Scientist: The target is the LuxR-type helix-turn-helix domain of the transcription regulator BvgA from Bordetella bronchiseptica: DSTLISVLSNRELTVLQLLAQGMSNKDIADSMFLSNKTVSTYKTRLLQKLNATSLVELIDLAKRNN

The starting binder is an antibody Fv: VH: EVQLVESGGGLVQPGGSLRLSCAASGFTFDDYFMHWVRQSPGKGLEWVARIYPDDGSTRYADSVKGRFTISADTSKNTAYLQMNSLRAEDTAIYYCSRDSSTDHPSFGYWGQGTLVTVSS VL: DIQMTQSPILLSASVGDRVTITCRASQDIYYLLAWYQQRTNGSPRLLIYSVNTLESGVPSRFSGSRSGTDFTLTISSLQPEDIADYYCQQLGGGRATFGAGTKVEIK

Where do they meet?

Colleague: The site takes in helical target residues from N10 to Q21, a stretch from D30 to S35 that runs from helix into loop, and a helix bearing T38, T41, Y42 and R45. VL covers most of the first part, VH covers the last, and they share the middle, where several binder side chains surround target F33. Binder residues are labelled VH or VL and numbered sequentially along each chain, not by an antibody scheme. All structures and binding effects here are computed rather than measured.

Scientist: Each mutant is built on the best design so far, the template. VL Y31 rests on target N10 and L13, the VL S50 backbone hydrogen-bonds to N10, and VL G92 grazes target S31. Does VL Y31A+S50G+G92D make a weaker or stronger binder?

Colleague: A weaker one, by prediction, so the template stays. The mutant cannot be placed reliably on the target, which leaves its contacts unknown. Losing the tyrosine's packing may matter, but the three changes cannot be separated.

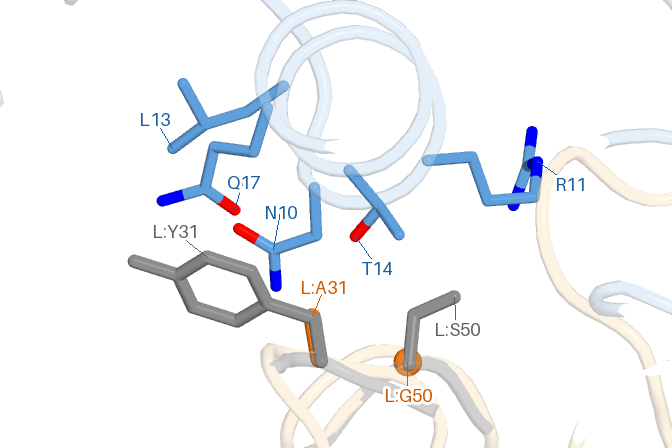
VL Y31A and S50G are laid onto the template's pose, with old side chains gray, new ones orange, and target N10, R11, L13, T14 and Q17 blue. The close-ups each come from a single predicted structure, whose polar contacts are dashed; the text follows the consensus of the predictions, so the two can differ.

Scientist: VL N52 hydrogen-bonds to target N10. In the model, does VL N52D tighten or loosen the complex?

Colleague: Neither; the modelled complex is about as tight, and the change is dropped. Aspartate has much the same shape as asparagine and keeps the bond. VH D103 also settles against target Y42, without evident benefit.

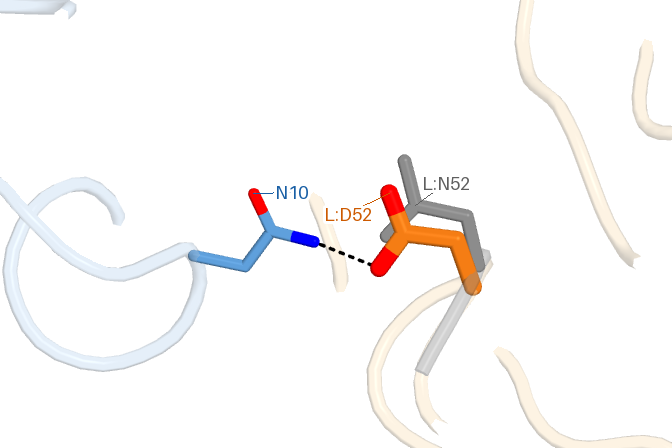
VL N52D is shown with target N10.

Scientist: VH D103 forms a salt bridge with target R45 and backbone hydrogen bonds to R11 and Y42, while VH H104 lies against R11. Say what VH D103M+H104D does to the interaction.

Colleague: It greatly tightens the predicted interaction, and this becomes the template. VH M103 packs against target T38, T41 and Y42, keeping the backbone bond to Y42, and VH D104 forms a salt bridge with R11. Elsewhere, VL S50 gains a hydrogen bond to target R11 and VH R50 loses its bridge to target D30. A flexible, nonpolar side chain along the helix and an acid beside the arginine could both help.

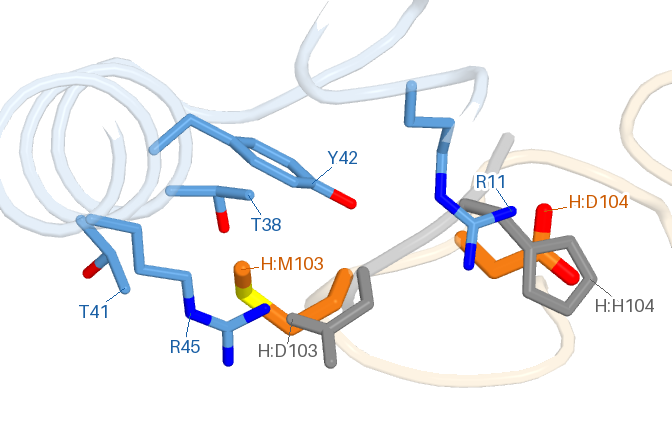
VH D103M+H104D is shown with target R11, T38, T41, Y42 and R45.

Scientist: Besides those VH M103 contacts, VL G94 bonds backbone to backbone with target S31, and VL R95 brushes target F33. Is VH M103I + VL G94P+R95T predicted to be the better binder?

Colleague: No, predicted worse. Isoleucine keeps target T38 and Y42 but misses T41. Proline, which has no backbone NH, loses the S31 bond, while VL T95 still only brushes target F33. Either loss could contribute.

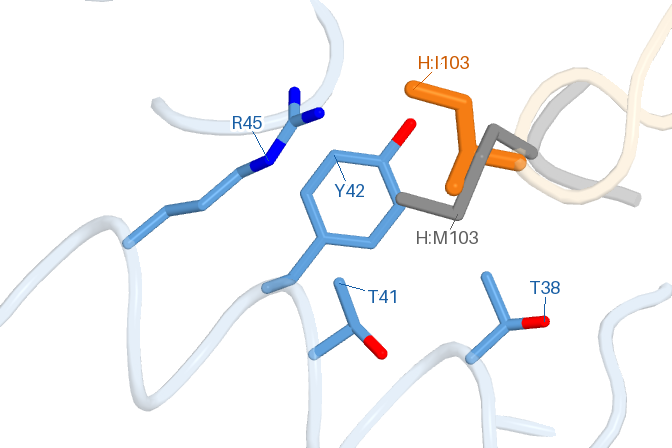
VH M103I is shown with target T38, T41, Y42 and R45.

Scientist: VL Y30 lies across target T14, Q17 and L18 and hydrogen-bonds to Q21, and VH M103 spans T38, T41 and Y42. Might you tell me whether VH M103S + VL Y30F strengthens or weakens binding?

Colleague: Predicted binding is far weaker. Serine no longer packs against target T38 or T41, and phenylalanine keeps the ring contacts but has no hydroxyl for Q21. The bridge from VH R50 to target D30 returns, apparently without making up for these losses.

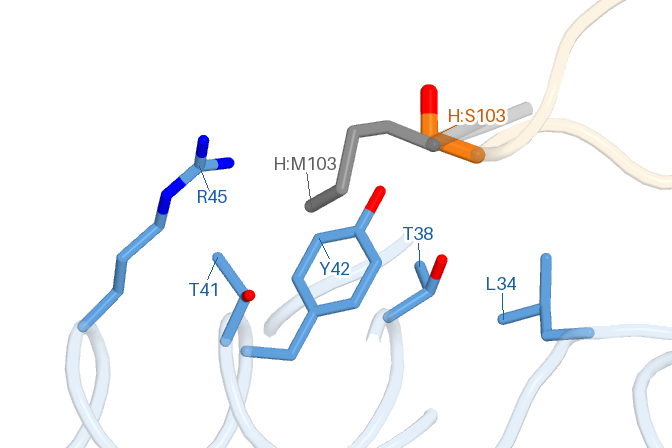
VH M103S is shown with target L34, T38, T41, Y42 and R45.

Scientist: VL G92 hardly reaches target S31. Does VL G92F tighten or loosen the modelled complex?

Colleague: It tightens the modelled complex and joins the template. The new ring sits against target L18 and S31, probably covering nonpolar surface that glycine leaves open.

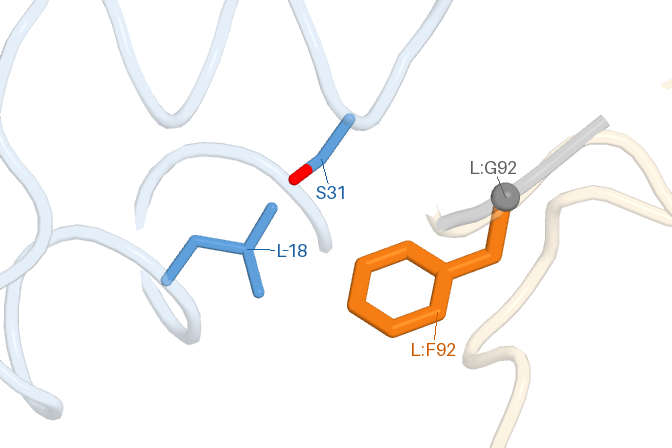
VL G92F is shown with target L18 and S31.

Scientist: VL L33 has no lasting contact with the target, and VL N52 bonds to target N10. What does VL L33V+N52D do to the interaction?

Colleague: Nothing notable; the predicted interaction holds, and neither change is kept. Valine also stays off the target, and aspartate preserves the bond.

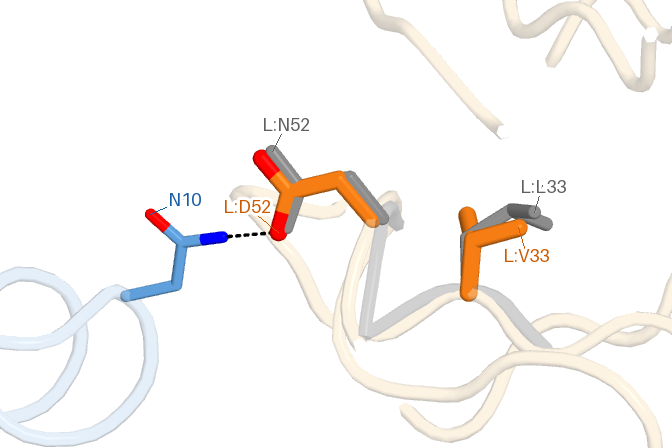
VL L33V+N52D is shown with target N10.

Scientist: In this template, VH S100 and F107 make no consistent target contact, and VL G93 shares a backbone hydrogen bond with target S31. Is VH S100L+F107M + VL G93R predicted to be the better binder?

Colleague: Yes, predicted better, and all three changes carry forward. The contacts don't explain why: VL R93 makes the same backbone bond, and neither new VH residue engages the target steadily.

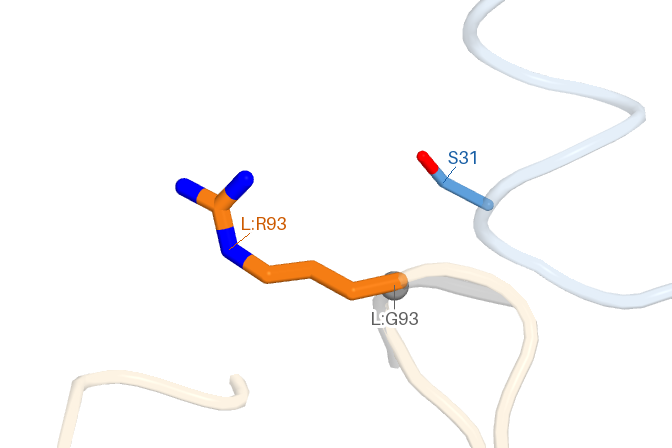
VL G93R is shown with target S31.

Scientist: Back to VH M103, lying on target T38, T41 and Y42. Does VH M103T alone make a weaker or stronger binder?

Colleague: A weaker one in the model, so methionine stays. Threonine keeps target T38, Y42 and the backbone bond but loses T41. Isoleucine and serine miss T41 too, which suggests that methionine's reach matters.

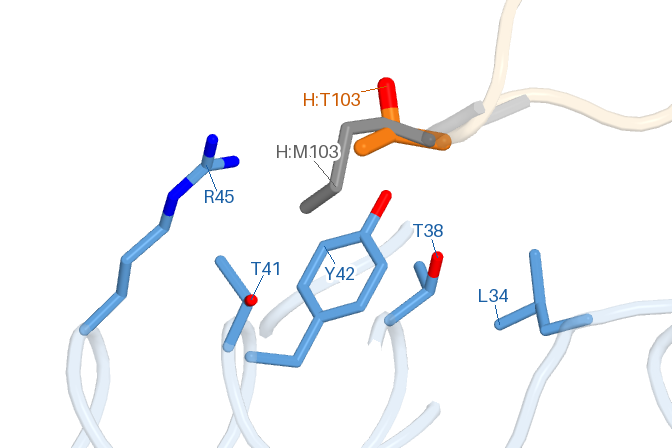
VH M103T is shown with target L34, T38, T41, Y42 and R45.

Scientist: VL S50 bonds through its backbone to target N10. Does VL S50R tighten or loosen the complex?

Colleague: It loosens the modelled complex greatly, leaving no dependable pose to inspect. A long, positive side chain may fit poorly so near target N10 and the positive R11, though that is an inference.

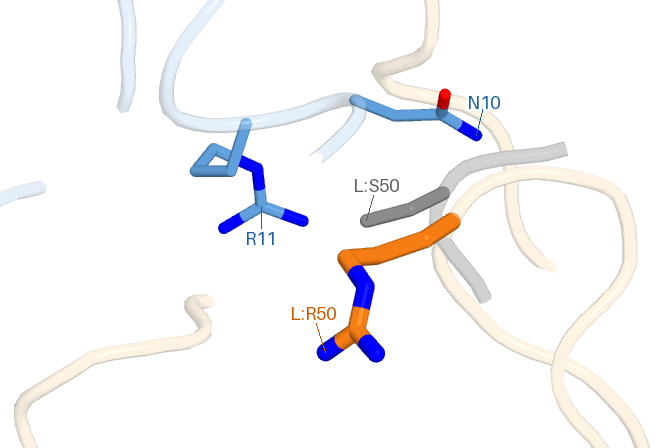
VL S50R is shown with target N10 and R11.

Scientist: VH T102 has a backbone bond to target T38, VL N52 bonds to N10, and VL R93 has its backbone bond to S31. Say what VH T102Y + VL N52Y+R93P does.

Colleague: It sharply loosens the predicted interaction. VH Y102 keeps its bond and adds packing against target T38, but VL Y52 and P93 both lose their hydrogen bonds, and VL L32 comes away from target T14. Those losses plausibly outweigh the added packing.

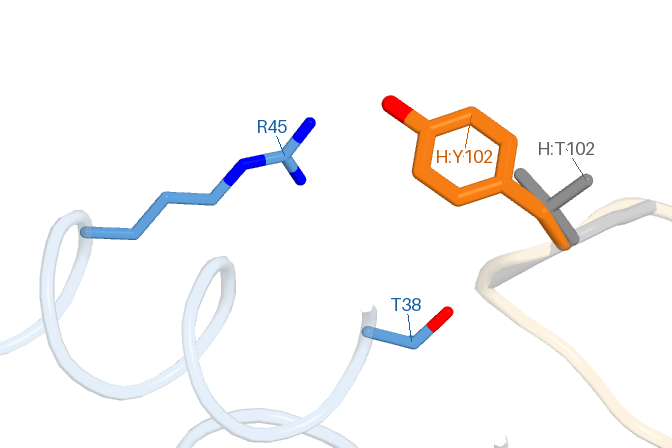
VH T102Y is shown with target T38 and R45.

Scientist: VH D99 has no regular partner on the target, while VL R93 bonds to the target S31 backbone. Is VH D99N + VL R93G predicted to be the better binder?

Colleague: No, predicted comparable, so the template stands. VH N99 gains a hydrogen bond to the backbone of target F33, and glycine keeps the S31 bond. The arginine side chain may be dispensable, unless the two changes offset each other.

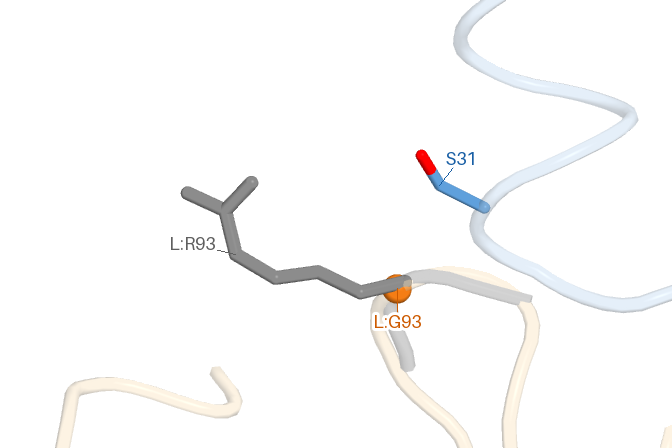
VL R93G is shown with target S31.

Scientist: VH Y52 rests on target S35, and VL Y31 on N10 and L13. I wonder whether VH Y52W + VL Y31P strengthens or weakens binding.

Colleague: It weakens predicted binding. Tryptophan still meets target S35, but proline keeps only N10, and VH F33 trades contact with target F33 for S35. Uncovering target L13 is a plausible cost, though neither change is tested alone.

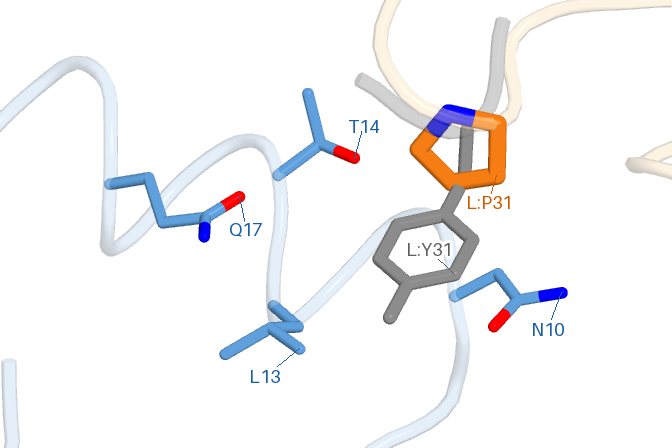
VL Y31P is shown with target N10, L13, T14 and Q17.

Scientist: VL N52 still bonds to target N10. On the present template, does VL N52D tighten or loosen the complex?

Colleague: Neither; the modelled complex is essentially unchanged, and asparagine stays. The bond survives again, so target N10 seems to accept either an amide or an acid.

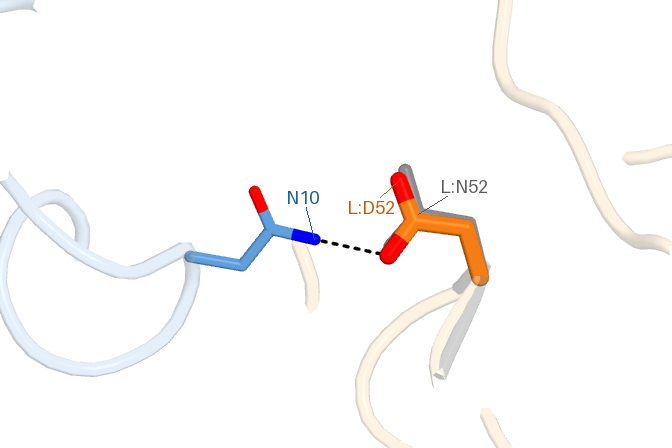
VL N52D is shown beside target N10.

Scientist: VH D30 makes no sustained contact with the target. What does VH D30R do to the interaction?

Colleague: Nothing notable is predicted, and it is not kept. Arginine finds no partner either, which is probably why reversing the charge matters so little.

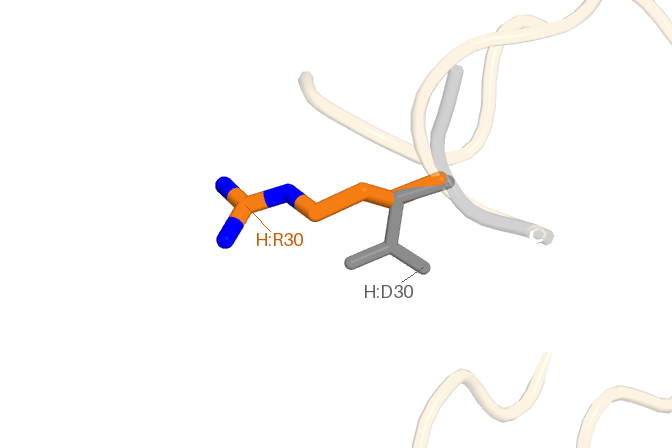
VH D30R is shown with no target residue near enough to draw.

Scientist: VH P105 nestles against target R11, F33 and L34. VL Y31 covers target N10 and L13, and VL S50 has its backbone bond to N10. Is VH P105R + VL Y31V+S50V predicted to be the better binder?

Colleague: No, predicted far worse, and its placement is too uncertain to assign contacts. Arginine might be repelled by target R11, and the valines might disturb the fit around N10, but no single change can be blamed.

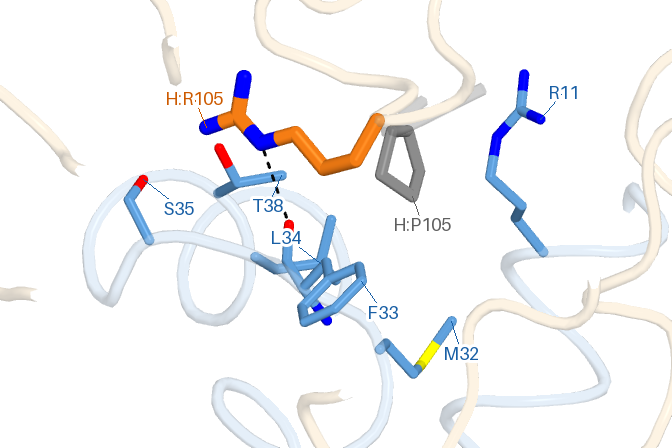
VH P105R is shown with target R11, M32, F33, L34, S35 and T38.

Scientist: VH R59 forms a salt bridge with target D30. Does VH R59G make a weaker or stronger binder?

Colleague: Just about equivalent, by prediction, and the template stays. The bridge disappears, as does the contact between VH W47 and target F33. Perhaps the charges are nearly as well satisfied by water as by each other.

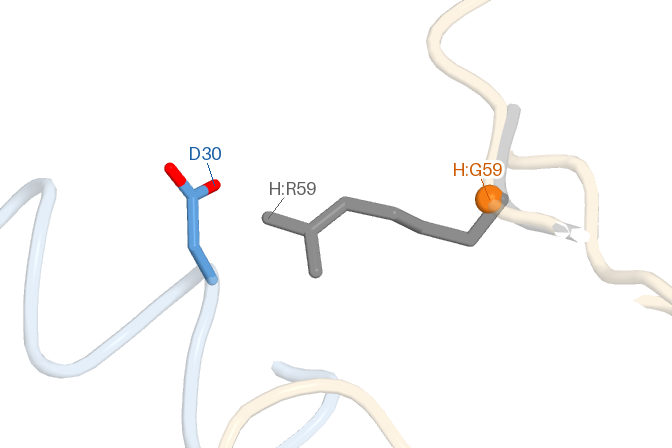
VH R59G is shown with target D30.

Scientist: VL T53 has no persistent target contact. Does VL T53S tighten or loosen the complex?

Colleague: Neither; modelled binding is about the same, and threonine stays. Serine also makes no steady contact, so the missing methyl group probably has little to affect.

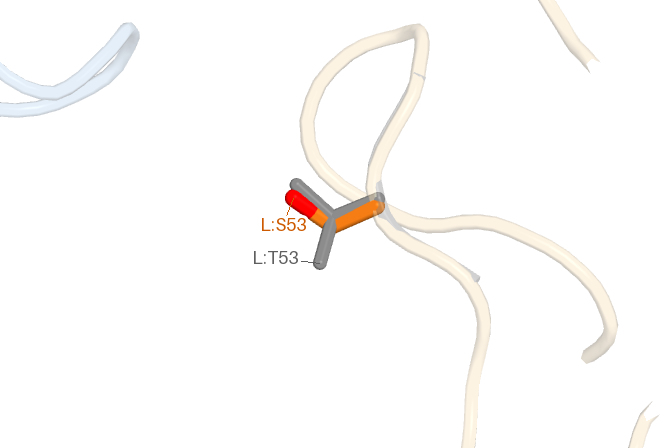
VL T53S is shown with no target residue close enough to include.

Scientist: Which design comes out best overall?

Colleague: The one carrying VH S100L+D103M+H104D+F107M and VL G92F+G93R. It is predicted to bind far better than the start, with a confidently modelled interface: VH: EVQLVESGGGLVQPGGSLRLSCAASGFTFDDYFMHWVRQSPGKGLEWVARIYPDDGSTRYADSVKGRFTISADTSKNTAYLQMNSLRAEDTAIYYCSRDLSTMDPSMGYWGQGTLVTVSS VL: DIQMTQSPILLSASVGDRVTITCRASQDIYYLLAWYQQRTNGSPRLLIYSVNTLESGVPSRFSGSRSGTDFTLTISSLQPEDIADYYCQQLFRGRATFGAGTKVEIK

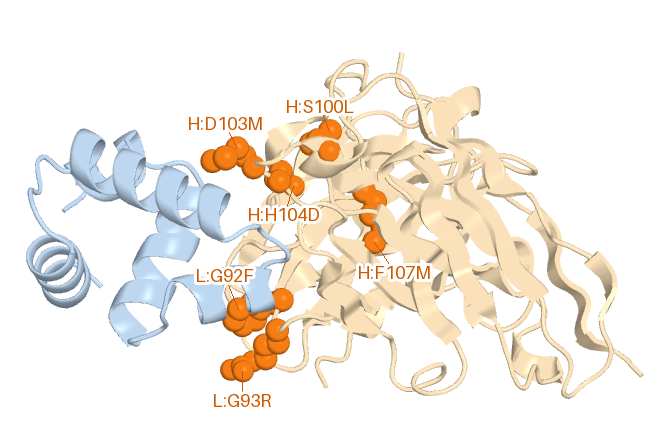
The whole final complex is shown with the target pale blue, the binder pale orange, and side chains that differ from the start as orange spheres.

Scientist: So what does this target want from a binder?

Colleague: The predictions favor a long, flexible, nonpolar side chain at VH 103 that reaches target T38, T41 and Y42, together with an acid at VH 104 facing R11, although the acid is never tested alone. They also favor an aromatic ring at VL 92 against target L18 and S31. VH L100, VH M107 and VL R93 help as a group, for reasons the contacts leave open.

The favored design keeps VL Y30 and Y31 along the target helix from N10 to Q21, a small residue at VL 50, and a hydrogen-bonding partner for target N10 at VL 52. Target F33 stays enclosed by VH F33, H35, W47, R50 and P105 and by VL L91, while the backbone at VL 93 and 94 bonds to target S31. VH 30, VH 59 and VL 53 tolerate the changes tried.

The predictions argue most directly against arginine at VL 50 and a shorter side chain at VH 103. With less certainty, because these changes come in combinations, they also disfavor proline at VL 93 or 94, replacing the tyrosine at VL 30 or 31, and arginine at VH 105 next to target R11.